Q: A leucine sits among acidic residues at the binding site of this target, a carrier domain-containing protein from Actinomycetes. What suits such a surface?

The target: MADDRQPWQLKIDKEAPSMTEPATAVPVPEPDDVLTGLRDALTDVLDADDLAKIDVGAVDARTPLLSLPVDSLALMELMTRIEDRFRVYIPEDRAYAFTTVGEVVDYVRDKAAAKAARKQG

The starting minibinder, 67 residues long: PTEAAREIKRLRRAGRKAIRAGDLAVLLRVIEDAERVIDRLAGDPRVTREELQDLRQLLRAFRRVAQ

Here is the predicted structure of the unmutated complex.
């Protein structure tokens, strides 16, 4: 009785999952991955004088954005690079509302999760 | 430094100056300058995809500040 089965269904009876990384297509980035992306973007956006004022490697979720030498242009450059890297959208009014690096990380992860949910459902 | 790198530095400096002065008219002229630079360098085979992306990201940031 194979009336409703497609040809590919008969080929997948043997399931032997690889012990290598699964082939899931929609990753929600880990917090540390978003932090790395933000640190990389800071390094790309800030000039040498501003970059010398901070320890980029010490930037973490608790870091206040106002403690960084980031003006409105640098903030928009930062957000644009984060959007491109993680394939999310950050409206300008939201970008201006962030207070800590952790809020950026959480927002990116929440948007990536919502995007992944839409593609699955 | 490459021509693209020099243009990025020049445009960022000009845009930042306009923004600090609160001068929207100058910022809009910086946006037009960035558009012309991108159009010119997009036709230059010596300019890398990464350099063009850096310029396009800067232009988008200018537009977002100008909103």
């Amino acid at each position: 009785m194979a009336d409703d089965r497609q040809p590919w269904q008969l080929k997948i009876d043997k399931e032997a999952p690889s012990m290598t990384e699964p082939a899931t297509a929609v990753p929600v980035p880990e917090p540390d991955d978003v932090l790395t992306g933000l640190r990389d973007a800071l390094t790309d956006v800030l000039d040498a004088d501003d970059l010398a004022k901070i320890d980029v490697g010490a930037v973490d979720a608790r870091t206040p954005l106002l403690s960084l030498p980031v003006d409105s242009l640098a903030l928009m450059e930062l957000m644009t690079r984060i959007e491109d890297r993680f394939r999310v959208y950050i409206p300008e009014d939201r970008a201006y509302a962030f207070t800590t690096v952790g809020e950026v990380v959480d927002y990116v992860r929440d948007k990536a999760a919502a995007k992944a949910a839409r593609k699955q459902g | 430094p490459t021509e693209a790198a020099r243009e990025i530095k020049r445009l960022r400096r000009a845009g930042r100056k306009a923004i600090r002065a609160g001068d929207l008219a100058v910022l809009l002229r910086v946006i037009e300058d960035a558009e012309r630079v991108i159009d010119r360098l997009a036709g230059d085979p010596r300019v890398t995809r990464e350099e063009l992306q850096d310029l396009r990201q800067l232009l988008r940031a200018f537009r977002r500040v100008a909103q």

A: Comparing binder variants gives some idea, though every structure and outcome here is computed rather than measured. Each variant is made from, and judged against, the best design so far, called the parent.

Q: Is binding impaired by Ile19 to Thr with Arg64 to Tyr?

A: Yes, it is predicted to be severely impaired. In the parent, Ile19 on helix 1 rests against the target's Leu73. Arg64 on helix 3 forms salt bridges with target Glu83 and Glu92, hydrogen-bonds to Thr80 and the Ile90 backbone, and lies against Met76. Tyrosine probably cannot replace that network, but the variant has no reliable bound model and neither mutation is isolated.

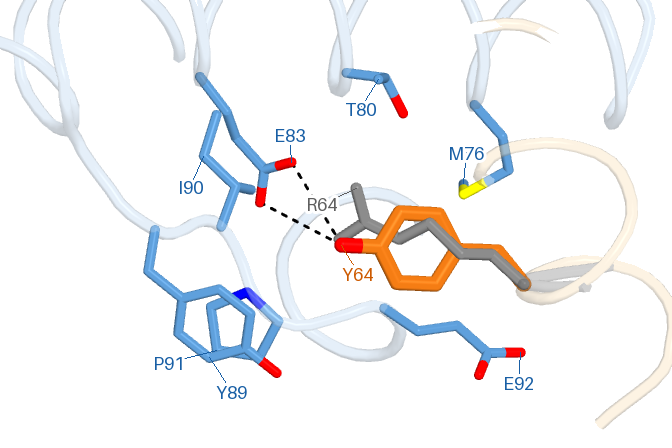
Arg64 to Tyr near target Thr80, Glu83 and Glu92, with the old side chain gray, the new one orange and target residues blue. Only one of the repeated predictions is pictured each time, with dashes for its possible hydrogen bonds; a bond that most other predictions lack is treated as absent in the text.

Q: Does combining Glu7 to Ile, Phe62 to Tyr and Val65 to Ala weaken binding?

A: Yes, greatly, in the prediction. Glu7 has no steady partner on the target, but on helix 3 Phe62 meets target Leu73 and Val65 meets both Leu73 and Met76. Adding a hydroxyl and shrinking the valine may spoil this hydrophobic patch, although the variant's placement is uncertain.

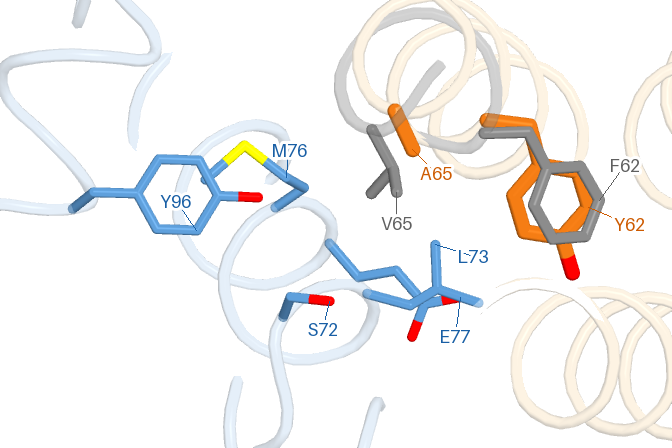
Val65 to Ala and Phe62 to Tyr near target Leu73 and Met76.

Q: If Arg20 to Val and Gln57 to Ser were the only differences from the parent, would binding remain the same?

A: No, it would be expected to fall sharply. Arg20 only grazes target Asp71, while Gln57 on helix 3 lies against target Thr80 and hydrogen-bonds to Asp84. Serine may be too short to do that, but no dependable pose shows it.

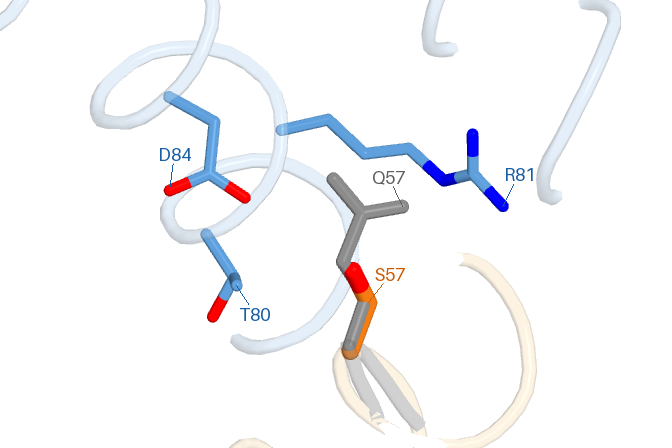
Gln57 to Ser, overlaid on the parent's pose, near target Thr80, Arg81 and Asp84.

Q: Is Ile19 to Val with Val26 to Gly predicted to strengthen or weaken binding?

A: Predicted to strengthen it, so this becomes the parent. Where Ile19 presses on target Leu73, the smaller Val19 just brushes Ser72 and Leu73. Position 26, on helix 2, has no steady target contact either way. Binder Arg12 gains a contact with target Val45, but the contacts do not clearly explain the improvement.

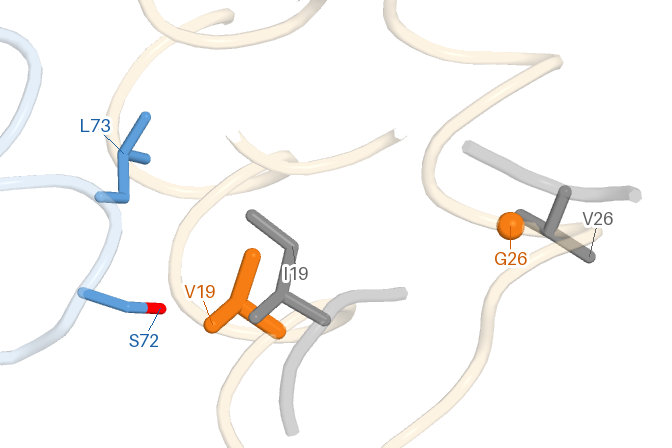
Ile19 to Val and Val26 to Gly, with target Ser72 and Leu73.

Q: What's the verdict on Arg20 to Glu with Phe62 to Met?

A: Favourable: predicted binding improves, and both mutations carry forward. In the parent, Arg20 forms a salt bridge with target Asp71, which Glu20 gives up. Met62 sits against target Leu73, as Phe62 does. Flexible methionine may fit the leucine better than a rigid ring, but the two effects cannot be separated.

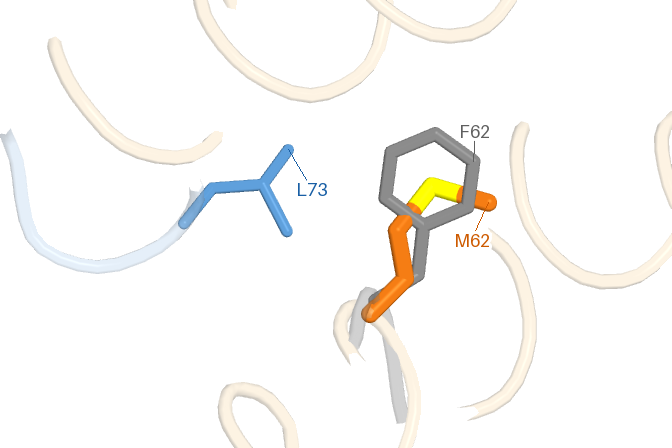
Phe62 to Met beside target Leu73.

Q: Suppose Arg16 to His, Leu28 to Arg and Asp54 to Glu go in. What happens to binding?

A: Predicted binding increases, and all three join the parent. On helix 1, Arg16 pairs with target Asp50 and touches Leu73, whereas His16 hydrogen-bonds to target Asp71 and nestles against Asp71, Leu73 and Ala74. Glu54 keeps the salt bridge to target Arg81, and position 28 has no steady target contact. Binder Leu58 and Val65 gain contacts with target Leu73 and Ser72, respectively. A snugger fit there may explain the gain, though no single mutation can take credit.

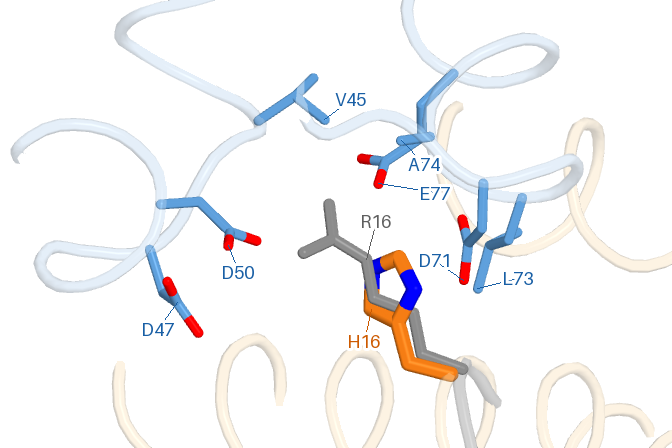
Arg16 to His near target Asp50, Asp71, Leu73 and Ala74.

Q: Is binding impaired by Gln57 to Tyr with Arg64 to Asn?

A: Yes, modelled binding is badly impaired. Tyr57 keeps the contacts with target Thr80 and Asp84 and adds Arg81. Asn64 retains only target Met76, losing all the arginine's salt bridges and hydrogen bonds, and binder Val65 leaves target Ser72. The lost arginine network seems the likelier cause.

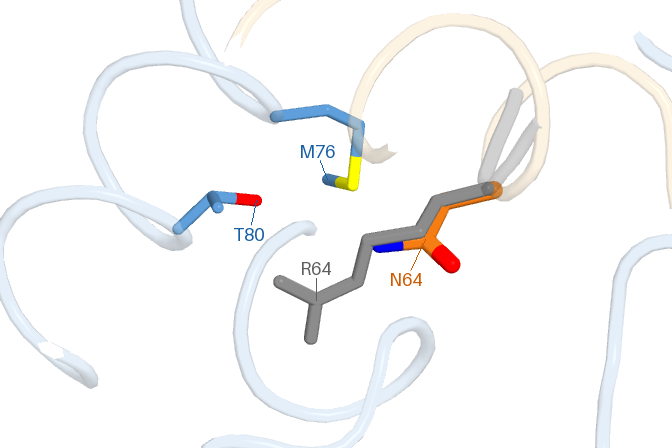
Arg64 to Asn near target Met76 and Thr80, with the parent overlaid on the variant's pose.

Q: Does Glu54 to Tyr with Arg64 to Asn weaken binding?

A: Yes, predicted binding is far weaker. No trustworthy pose emerges, but neutral side chains cannot keep the salt bridges from Glu54 to target Arg81 or from Arg64 to target Glu83 and Glu92. Losing charge pairing at both ends of helix 3 is a plausible reason.

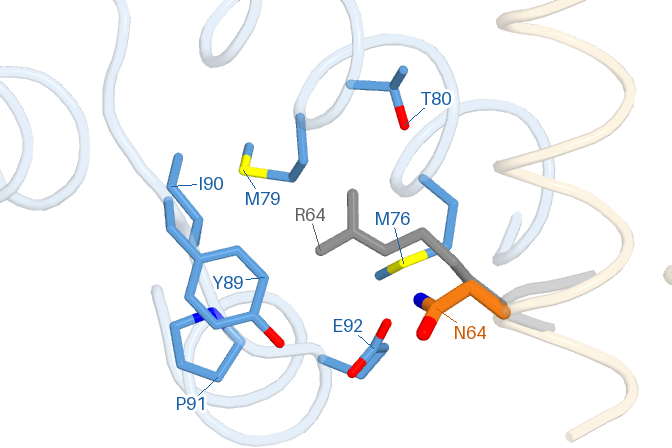
Arg64 to Asn, overlaid on the parent's pose, near target Met76, Thr80 and Glu92.

Q: With only Arg60 to Asn and Ala61 to Arg, would binding remain the same?

A: No, a steep drop is predicted. On helix 3, Arg60 pairs with target Glu83 and Asp84, while little Ala61 tucks against target Met76 and Glu77. Asparagine removes the charge, and arginine may not fit the alanine's space, though the new contacts are unresolved.

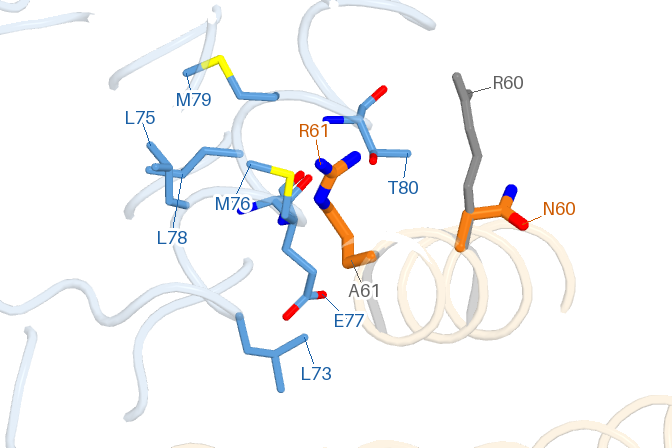
Ala61 to Arg and Arg60 to Asn, overlaid on the parent's pose, near target Met76, Glu77 and Thr80.

Q: Should Gly15 to Leu with Gln53 to Lys strengthen or weaken binding?

A: It is predicted to weaken it greatly. Gly15 and Gln53 only skim the target's Leu73 and Asp84, respectively, and the variant cannot be placed reliably, so contacts explain little. Leucine might crowd a spot where glycine leaves room.

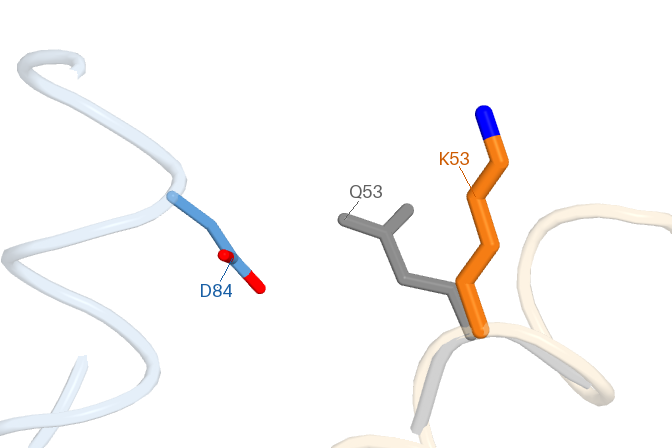
Gln53 to Lys, overlaid on the parent's pose, near target Asp84.

Q: What's the verdict on His16 to Asp, Gln53 to His and Leu58 to Met?

A: Unfavourable, with much weaker predicted binding. His16 hydrogen-bonds to target Asp71, which an aspartate would probably repel. Leu58's fit against target Leu73 and Glu77 may suffer too, while Gln53 has little contact to lose. Without a settled pose, this remains inference.

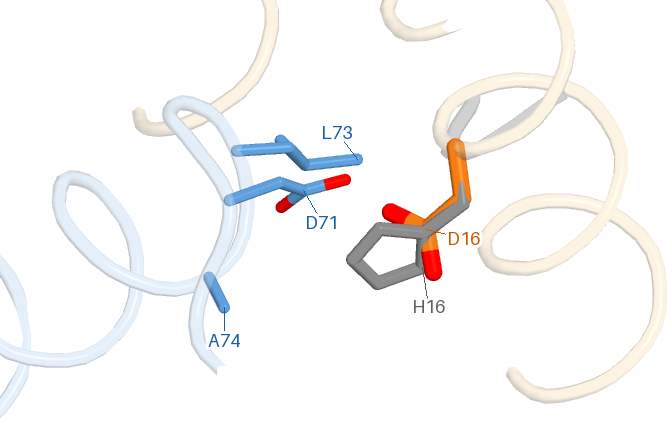
His16 to Asp, overlaid on the parent's pose, near target Asp71, Leu73 and Ala74.

Q: Say Gln57 to Asn and Arg60 to Ala are introduced. What happens?

A: Computed binding decreases sharply. Asn57, one carbon shorter, still touches target Thr80 but loses the hydrogen bond to Asp84. Ala60 gives up target Thr80 and the salt bridges to Glu83 and Asp84. These acids appear to need partners with long reach.

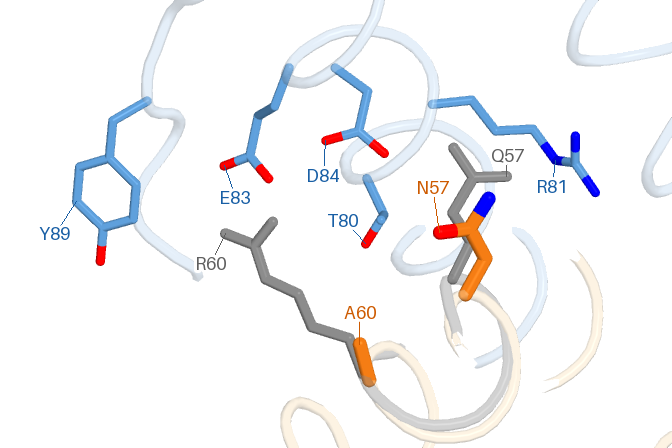
Gln57 to Asn and Arg60 to Ala near target Thr80, Glu83 and Asp84.

Q: Is binding impaired by Val19 to Thr, Arg60 to Asn and Arg64 to Val?

A: Yes, heavily, according to the prediction. Thr19 makes fuller contact with target Leu73, and Val64 still touches target Met76 and Glu92. However, the polar links of both arginines vanish, and binder His16 no longer rests against target Asp71. Packing alone seems a poor substitute for those charge pairs.

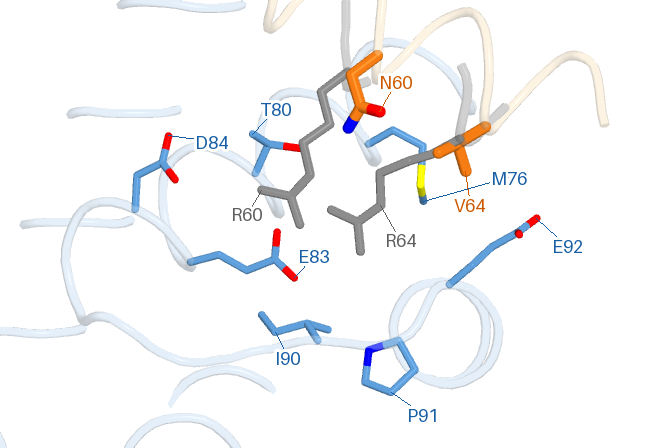
Arg64 to Val and Arg60 to Asn near target Met76, Glu83, Asp84 and Glu92.

Q: Do Arg12 to Lys, Gln53 to His and Leu58 to Gln weaken binding?

A: Yes, a large loss is predicted. Arg12 on helix 1 forms a salt bridge with target Glu77, and Leu58 covers target Leu73 and Glu77. Lysine keeps the charge with different geometry, and glutamine makes a greasy contact polar. Either could matter, as could His53, but the variant's position is too uncertain to tell.

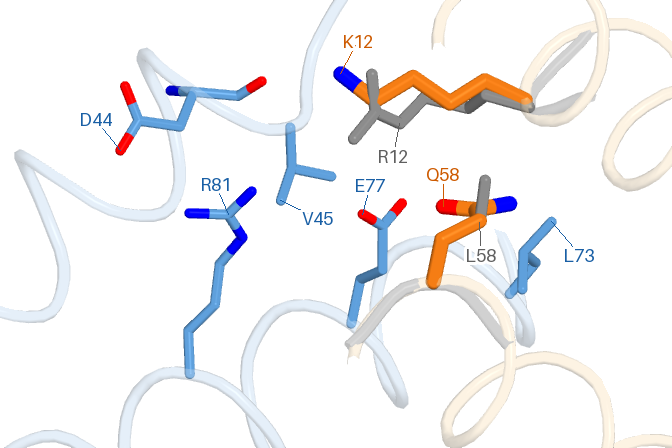
Arg12 to Lys and Leu58 to Gln, overlaid on the parent's pose, near target Leu73, Glu77 and Arg81.

Q: If Val65 to Met and Gln67 to Leu were the only changes, would binding hold?

A: No, it would be expected to decrease greatly. Met65 touches the same target residues as valine: Ser72, Leu73 and Met76. At the binder's tail, Leu67 loses the hydrogen bond to target Glu92, and His16 also loses its packing against target Asp71. Both the missing bond and the added bulk may contribute.

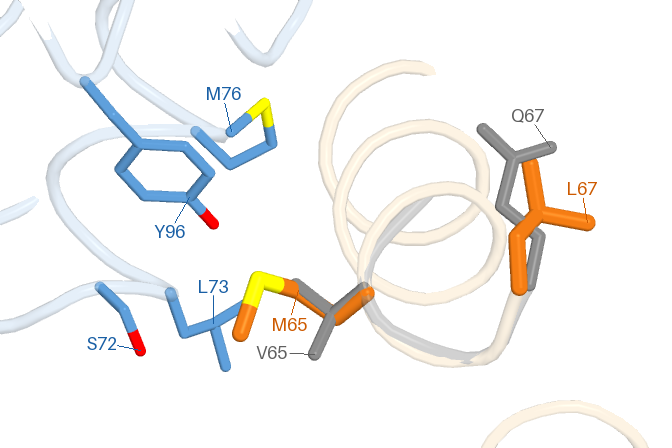
Val65 to Met and Gln67 to Leu near target Ser72, Leu73 and Met76, with the parent overlaid on the variant's pose.

Q: Is Glu54 to Trp with Val65 to Trp predicted to strengthen or weaken binding?

A: Predicted to weaken it severely. Trp54 trades the salt bridge for packing against target Asp44 and Arg81. Trp65 hydrogen-bonds to target Ser72 but leaves Met76. Binder Val19 gains target Leu73 as Leu58 loses it, and His16 stops leaning on target Asp71, suggesting that the big rings shift the binder.

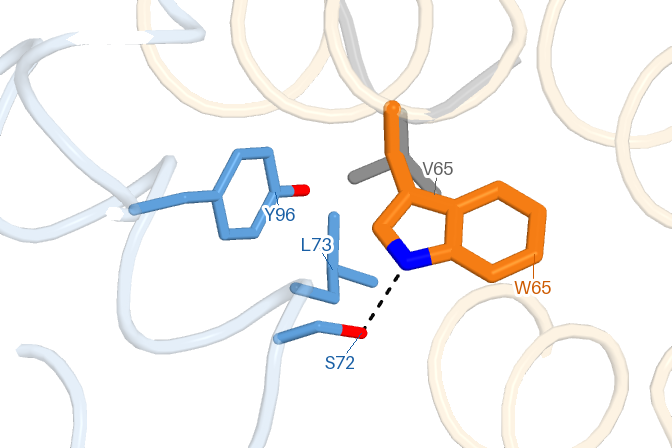
Val65 to Trp near target Ser72, Leu73 and Tyr96, with the parent overlaid on the variant's pose.

Q: What's the verdict on His16 to Arg with Val65 to Phe?

A: Unfavourable, with far weaker modelled binding. Arg16 keeps target Leu73 but lacks histidine's contacts with Asp71 and Ala74, and Phe65 misses target Met76. Again, Val19 gains target Leu73 while Leu58 loses it. Both larger side chains may fit less closely.

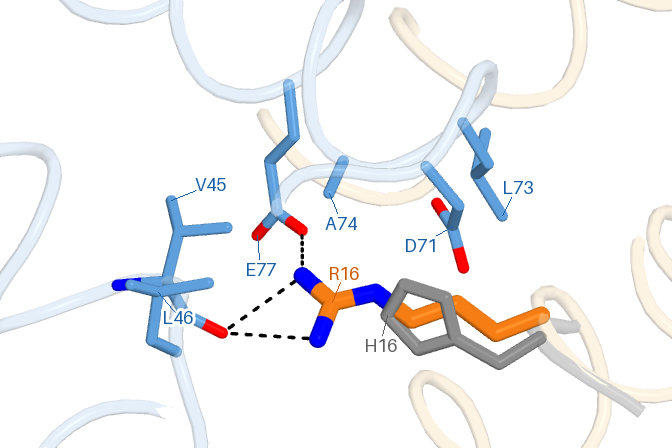
His16 to Arg near target Asp71, Leu73 and Ala74.

Q: And if Leu58 to Tyr and Val65 to Phe go in, what happens?

A: Predicted binding decreases steeply. Tyr58 keeps target Leu73 and Glu77, and Val19 gains Leu73, but Phe65 loses target Met76 and His16 loses its packing against target Asp71. Every variant that enlarges position 65 fares poorly, hinting at a size limit, though each carries another mutation.

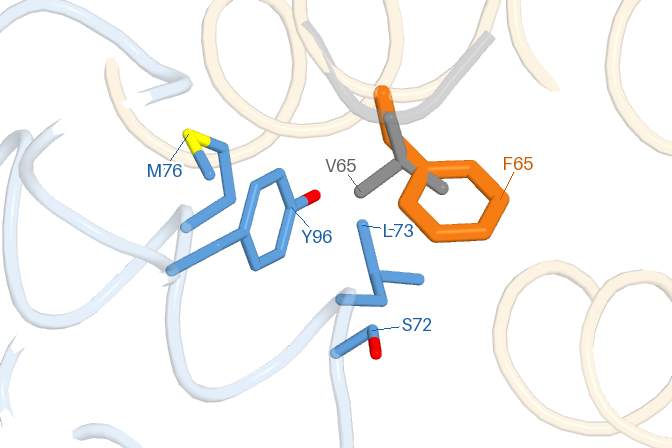
Val65 to Phe near target Ser72, Leu73, Met76 and Tyr96.

Q: Which design ranks best overall?

A: The one combining Arg16 to His, Ile19 to Val, Arg20 to Glu, Val26 to Gly, Leu28 to Arg, Asp54 to Glu and Phe62 to Met. It is predicted to bind far better than the start, with a confidently modelled interface.

Its sequence: PTEAAREIKRLRRAGHKAVEAGDLAGLRRVIEDAERVIDRLAGDPRVTREELQELRQLLRAMRRVAQ

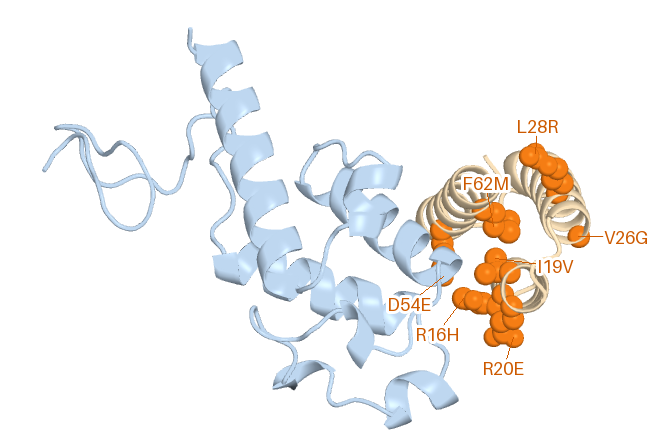
The whole final complex, with the target pale blue, the binder pale orange and side chains that differ from the start as orange spheres.

Q: So what does this target want from a binder?

A: The predictions favour a close hydrophobic fit around the target's Leu73 and Met76, supplied by binder Leu58, Met62, a small Ala61 and a compact Val65, with His16 meeting target Asp71 alongside. They also favour long polar side chains at the rim: Arg60 and Arg64 for the target's Glu83, Asp84 and Glu92, supported by hydrogen bonds from Gln57 and Gln67. Binder Arg12 and Glu54 pair with target Glu77 and Arg81, respectively.

Because the mutations come in groups, each positional lesson is an inference. Still, the predictions argue against replacing the binder's arginines at 60 and 64, shortening 57, adding bulk at 15, 61 or 65, making the hydrophobic patch polar, or putting an acid at 16.